Client: My target is the putative beta-lactamase HcpC from Haemophilus: MYFEGRGVKQDDFEAMKWFSKAAEQGNAKAQFIVGGLYWFGKGVQVNKSLAKEWLGKACDNGDQQGCEFYGKLNRGEM

My starting antibody Fv is: VH: EVQLVESGGGLIQPGGSLRLSCAASGLTISNSSMHWVRQAPGKGLEWVSVLDSDGSTYYADSVKGRFTISRNNSKNTLYLQMNSLRAEDTAIYYCARFRLLGLDSWGQGTLVTVSS VL: DIQMTQSPSSVSASVGDRVTITCRASQGVYFYLAWYQQKPGKAPQLLIYAADILQSGVPPRFSGSGSGTDFTLTITSLQPEDFASYYCQQHLSNEGLTFGGGTKVEIK

Here is the predicted structure of the unmutated complex.
Amino acid sequence: MYFEGRGVKQDDFEAMKWFSKAAEQGNAKAQFIVGGLYWFGKGVQVNKSLAKEWLGKACDNGDQQGCEFYGKLNRGEM
Amino acid sequence: EVQLVESGGGLIQPGGSLRLSCAASGLTISNSSMHWVRQAPGKGLEWVSVLDSDGSTYYADSVKGRFTISRNNSKNTLYLQMNSLRAEDTAIYYCARFRLLGLDSWGQGTLVTVSS
Amino acid sequence: DIQMTQSPSSVSASVGDRVTITCRASQGVYFYLAWYQQKPGKAPQLLIYAADILQSGVPPRFSGSGSGTDFTLTITSLQPEDFASYYCQQHLSNEGLTFGGGTKVEIK
């Protein structure tokens, strides 16, 4: 999945580009960060489907907070 | 490259009004989440207000109804209108830009002293 | 409102010491936790964001950890330029950002 800057506030574009690049390269912490940003709409328009996808990848790549967050989403606790 | 320069501080009596300005360069205020943060002499940081890029405003309970945050986009300037000032409003007032994950740019502050 | 309880309020330390500062949120804030450094007479500067990511230019002797409610800032070998005040801040929602009370790190 490639980051294209859609739904990202202009001021935050370069920071999000950096995180998205790391997330696409499999960095689990970056995947967790990107997922959380889309879930809460921090600097981007909310996209819960994309958020869940990134949080699931973060969990699969060993990020403990990613697993906790993803699990809560799957149980409906978010 | 980002510079935020506050002005408009000074000495004022309780009940008075003051307008602070924050001139920005290296960023566009209308595209940014802009904040005021204050620090009483010898005390910690206290968040005061935000004007988000979508125009939404929020205030700390301690200033709600007395302070108004605003901007002039053509001048690239943020404002804080402070009315009904109290002694506890005495502080250095910083403007700061929030980008994604933190307040990553700060001005040097302007001092407001509320004293009879 | 999310309350941030920061401790200790001050610490006296020597150059080379390990300093640990803690911050506790009254409710979970995930990774929406930043740390700021403020040197005397200066504006604060962003030190750490997302709980554990160093801002550009911050030396690696600084580290952050934690998630949810309990967070820690660690300086592993204190340098003369690190004598400053440190603040945590949660920013889960733009409706009510809050800072911890601060920790002043002083020379012993």

What does the site look like?

Consultant: It is mostly helical. Numbering each chain sequentially, heavy D52 and R97 form salt bridges with target K9 and D11, while heavy L100 and L101 cover target A15, M16 and F19. Light Y30, F31 and Y32 meet an aromatic surface including target F32, F40 and F69. Every effect on binding here, like every structure, is computed rather than measured.

Client: What about heavy L101I with light I53N? The original residues touch target F19 and I33, respectively.

Consultant: The pair is predicted to impair binding, so the start remains the running best. No reliable pose emerges. Either substitution could disturb hydrophobic packing.

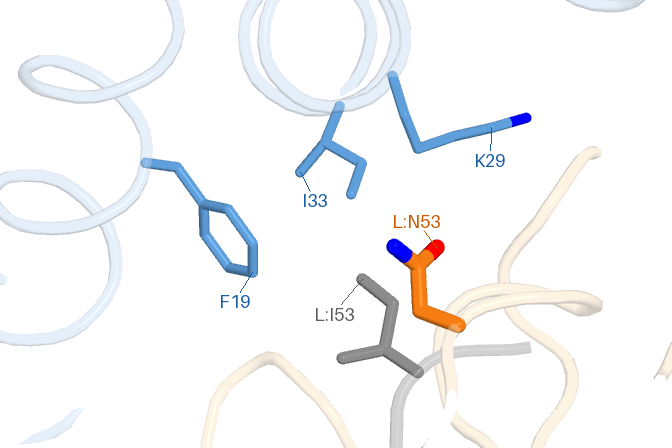
Light I53N near target F19, K29 and I33, with the old side chain gray, the new one orange and target residues blue. Only one of the repeated predictions is pictured each time, with dashes for its possible hydrogen bonds; only those that persist from model to model count as bonds in the text.

Client: Light N94 only grazes target K42. What does N94M do?

Consultant: It is predicted to be tolerated, but is not kept. Methionine also just grazes target K42, suggesting this position contributes little.

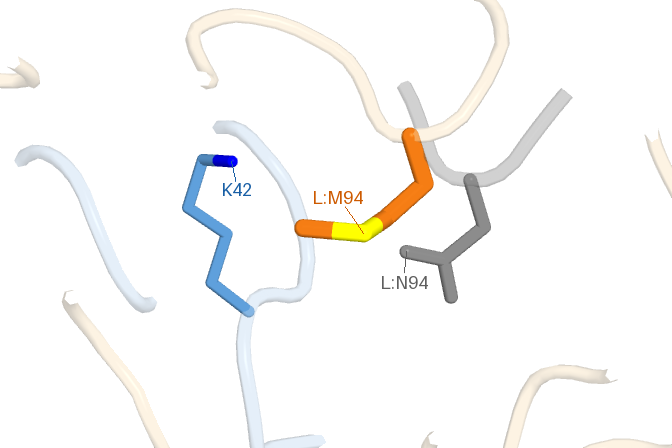
Light N94M beside target K42.

Client: And heavy R99H with light A50D? The arginine rests against target D12, and the alanine brushes target K29 and I33.

Consultant: Predicted affinity is lower, and neither is kept. The placement is too uncertain for contacts to explain why.

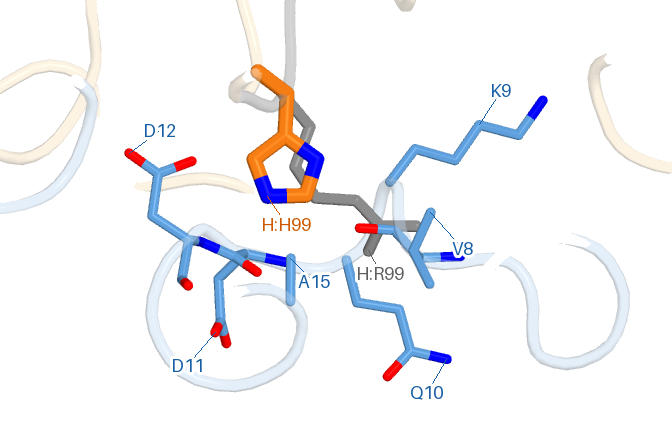
Heavy R99H near target K9, D11 and D12.

Client: How do heavy L100F and light F31H fare? The leucine contacts target D12, A15, M16 and G43; the phenylalanine, target F32, I33 and G36.

Consultant: Predicted affinity is about unchanged, so the running best stands. The pose shifts: heavy F100 retains packing against target D12 and M16 but loses the backbone hydrogen bond to D12. Light H31 meets target K29, F32 and Q65 and hydrogen-bonds to D63. Gains and losses may cancel.

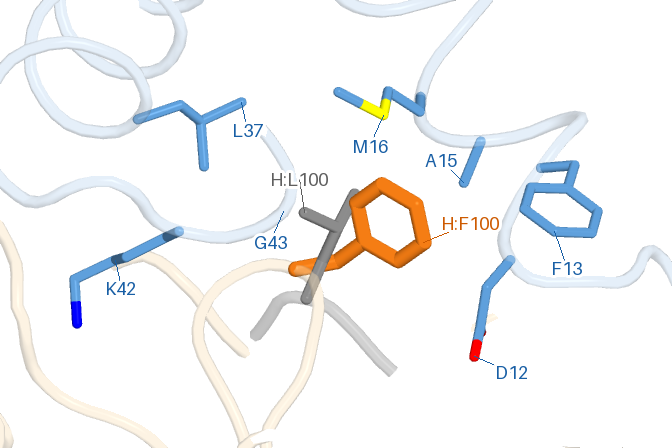
Heavy L100F near target D12, A15 and M16.

Client: What about light Y30R with light L92V? The tyrosine lies against target F40, F69 and M78, and the leucine has a backbone hydrogen bond to target K42.

Consultant: This variant is predicted to be severely damaging and is dropped. It has no dependable pose, though a charge may suit that hydrophobic patch poorly.

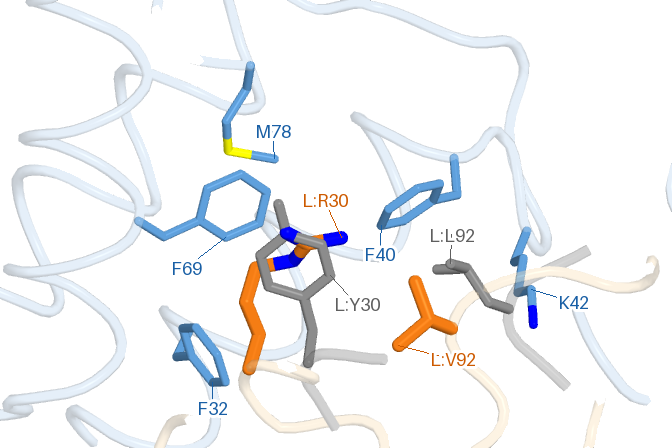
Light Y30R and L92V near target F40, K42 and F69.

Client: Light H91 and L92 both make backbone hydrogen bonds to target K42. What happens with H91L and L92I?

Consultant: Together they are predicted to destabilize the complex, and both are discarded. The pose is unresolved; different side chains might displace the loop's backbone.

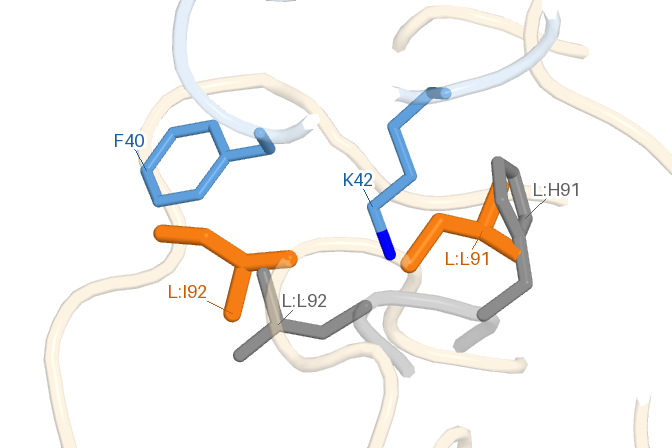
Light H91L and L92I beside target F40 and K42.

Client: And light F31L alone, replacing the ring against target F32, I33 and G36?

Consultant: It is predicted to improve binding and becomes the running best. Leucine sits against target K29, F32 and Q65, with a backbone hydrogen bond to Q65. The loop plausibly settles better on this neighboring patch.

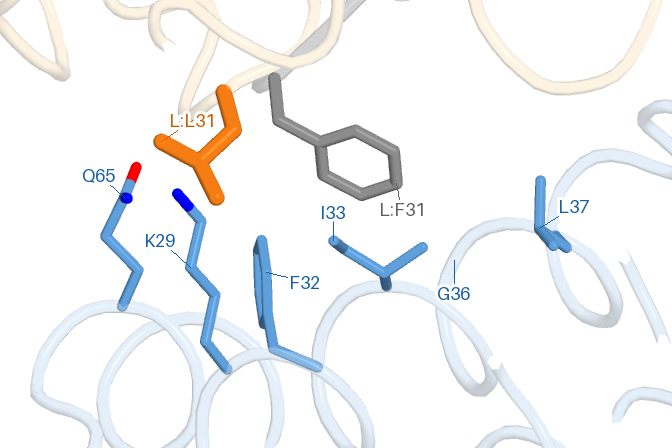
Light F31L near target K29, F32 and Q65.

Client: Light Y30 now contacts target F32, Q65, E68 and F69. What does Y30L do?

Consultant: Predicted affinity is far lower, so tyrosine stays. No convincing pose appears. Branched leucine may fit badly where a flat ring lies against the target's aromatics.

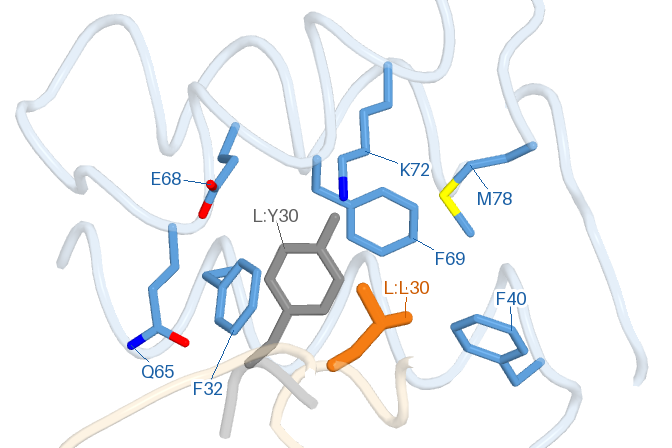
Light Y30L near target F32, Q65, E68 and F69.

Client: What of heavy L27W with heavy L101Y? The first leucine has no steady contact, and the second now touches target L37.

Consultant: They are predicted to impair binding sharply and are rejected. Without a trustworthy pose, crowding by either larger ring is only a guess.

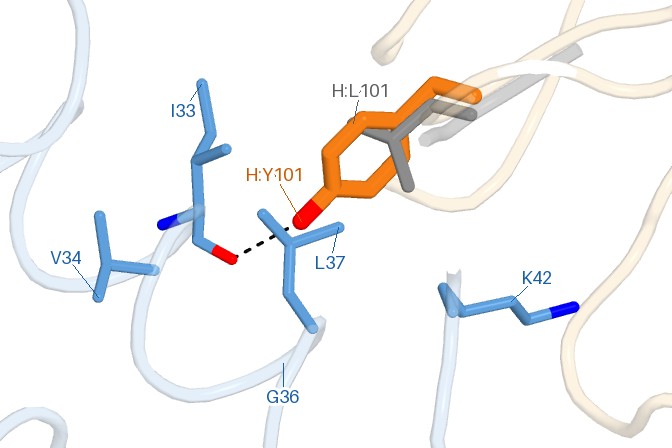
Heavy L101Y near target I33, L37 and K42.

Client: And heavy L101F with light N94I? That leucine touches target L37, while the asparagine skims target F40 and K42.

Consultant: The pair is predicted to destabilize the complex greatly and is not kept. Its pose is uncertain too. Heavy 101 may need leucine's shape, although no variant changes it alone.

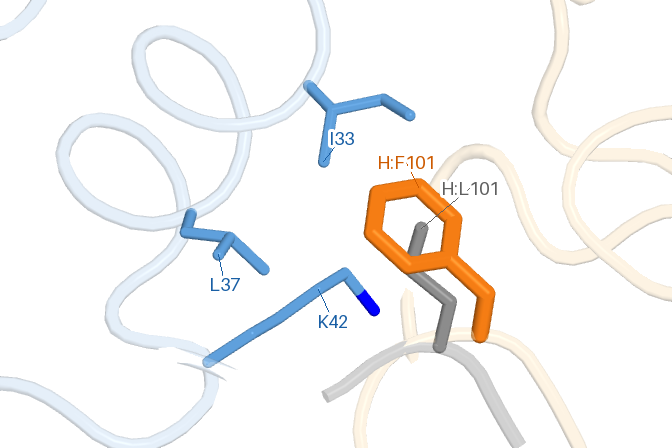
Heavy L101F near target I33, L37 and K42.

Client: What about light L31Y with light H91N? The leucine contacts target K29, F32 and Q65, and the histidine has its backbone bond to target K42.

Consultant: This combination is predicted to be advantageous and becomes the running best. Light Y31 keeps those neighbors and adds packing and a hydrogen bond with target D63. Light A50 gains a backbone bond to target K29, while light N91 only brushes target K42. Tyrosine's reach and hydroxyl may help, but the two substitutions cannot be separated.

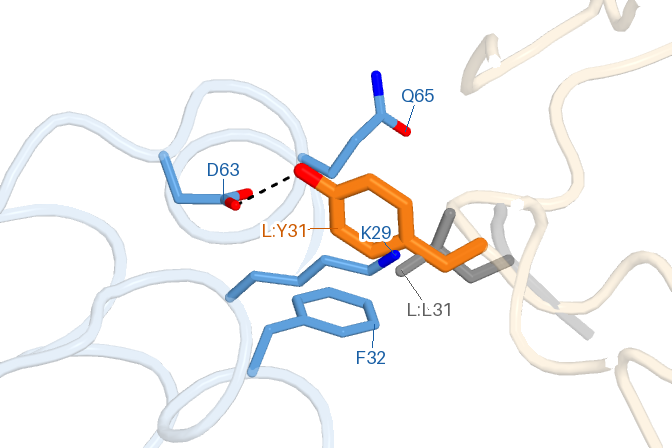
Light L31Y near target K29, F32, D63 and Q65.

Client: Heavy N31 hardly reaches target K9, and heavy S33 has no consistent contact. How do N31S and S33D fare?

Consultant: Predicted affinity is higher, and both join the running best. Heavy D33 forms a salt bridge with target K9, while heavy S31 grazes target K9 and D11. Heavy L100 and L101 regain packing against target D12 and F19, though heavy R99 loses a salt bridge to target D11. The new charge pairing is a likely contributor, but is not isolated.

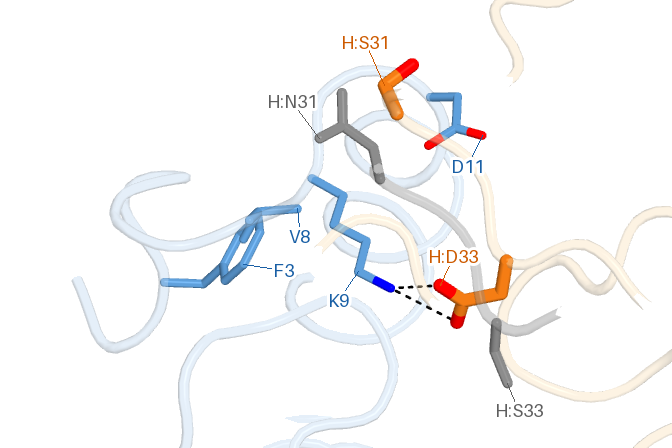
Heavy N31S and S33D near target K9 and D11.

Client: And heavy S31R with light N91F? The serine skims target K9 and D11, and the asparagine now has a backbone bond to target K42.

Consultant: They are predicted to be damaging, so neither carries forward. Heavy R31 merely grazes target D11, and light F91 keeps the backbone bond, but light Y32 loses its packing against target K42. Perhaps the added ring disturbs that tyrosine.

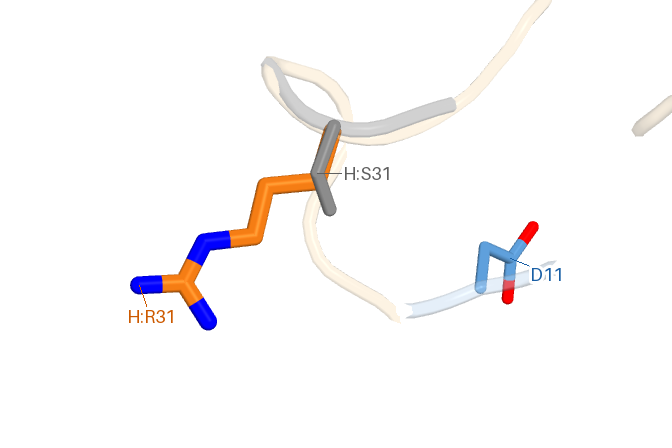
Heavy S31R beside target D11.

Client: What about light Y31S with light D52E? The tyrosine contacts target K29, F32, D63 and Q65, and the aspartate pairs with target K29.

Consultant: Predicted affinity is much lower, leaving the running best unchanged. Glutamate keeps the salt bridge and serine hydrogen-bonds to target Q65, but the ring's packing and bond to target D63 disappear. Other contacts with target F19, K29 and Q65 also go. Serine may be too small for this patch, or glutamate's length may displace its neighbors.

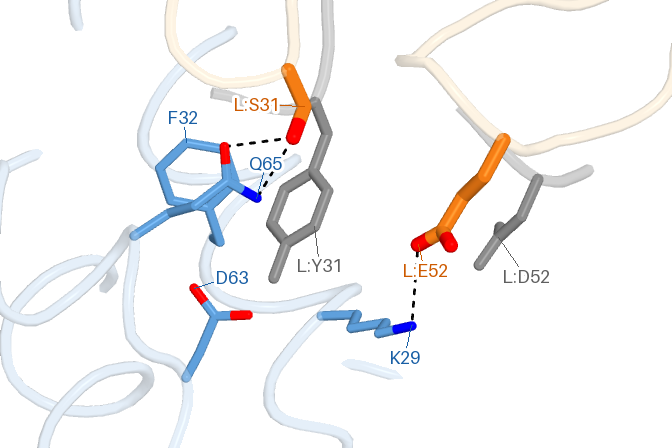
Light Y31S and D52E near target K29, F32, D63 and Q65.

Client: And light Y31R with light Y32V? The first tyrosine covers that same patch, and the second touches target F32, F40 and K42.

Consultant: This variant is predicted to impair binding severely and is set aside. No clear pose emerges; removing both rings probably costs much of the loop's packing.

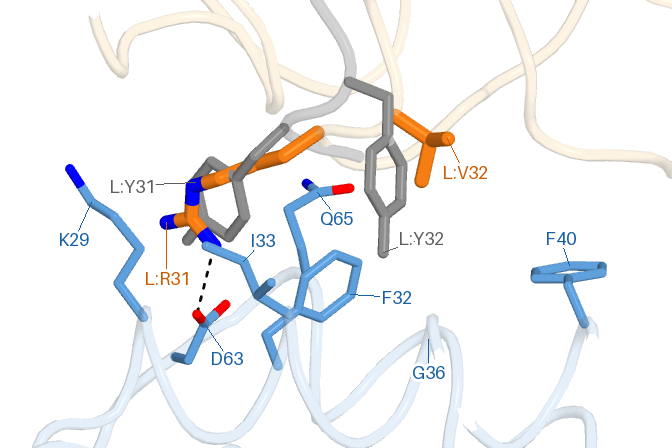
Light Y31R and Y32V near target F32, F40 and D63.

Client: Light Y30 rests against target F32, Q65 and F69. What does Y30G do?

Consultant: It is predicted to be tolerated, though it is not adopted. Glycine scarcely reaches those residues, and the pose shifts. Light Y32 trades target F40 for G36 and a bond to the I33 backbone, light L92 reaches target F69, and heavy D33 and S53 lose target K9. Repacking may compensate for the missing ring in a way leucine does not allow.

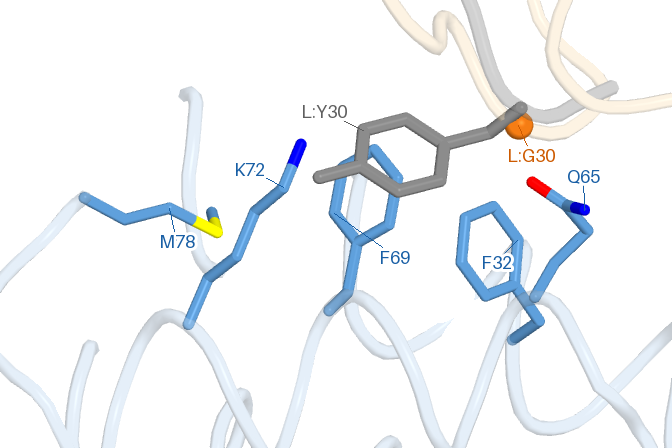
Light Y30G near target F32, Q65 and F69.

Client: Which design is best overall?

Consultant: The one carrying heavy N31S and S33D with light F31Y and H91N. Its predicted affinity is far higher than the start's, with moderate confidence in the modelled interface. Its sequence is: VH: EVQLVESGGGLIQPGGSLRLSCAASGLTISSSDMHWVRQAPGKGLEWVSVLDSDGSTYYADSVKGRFTISRNNSKNTLYLQMNSLRAEDTAIYYCARFRLLGLDSWGQGTLVTVSS VL: DIQMTQSPSSVSASVGDRVTITCRASQGVYYYLAWYQQKPGKAPQLLIYAADILQSGVPPRFSGSGSGTDFTLTITSLQPEDFASYYCQQNLSNEGLTFGGGTKVEIK

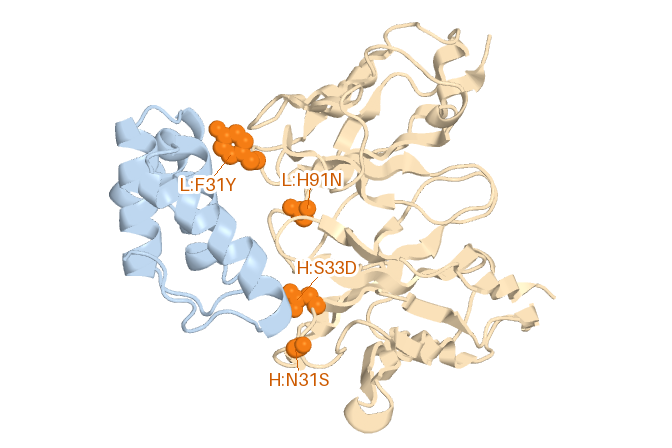
The whole final complex, with the target pale blue, the binder pale orange and side chains that differ from the start as orange spheres.

Client: What does this target want from a binder?

Consultant: The predictions favor complementary charges around hydrophobic packing: heavy D33 against target K9, heavy R97 against target D11, and light D52 against target K29. Leucines at heavy 100 and 101 suit target A15, M16 and F19. At light 31 they favor tyrosine, which packs against target F32 while bonding to D63, with light Y32 covering target F40 and K42. Light 91 and 92 hold target K42 through backbone bonds.

They disfavor leucine at light 30, although glycine is tolerated. On the weaker evidence of paired substitutions, they also argue against replacing heavy L101, putting serine or arginine at light 31, or placing large hydrophobic side chains at light 91.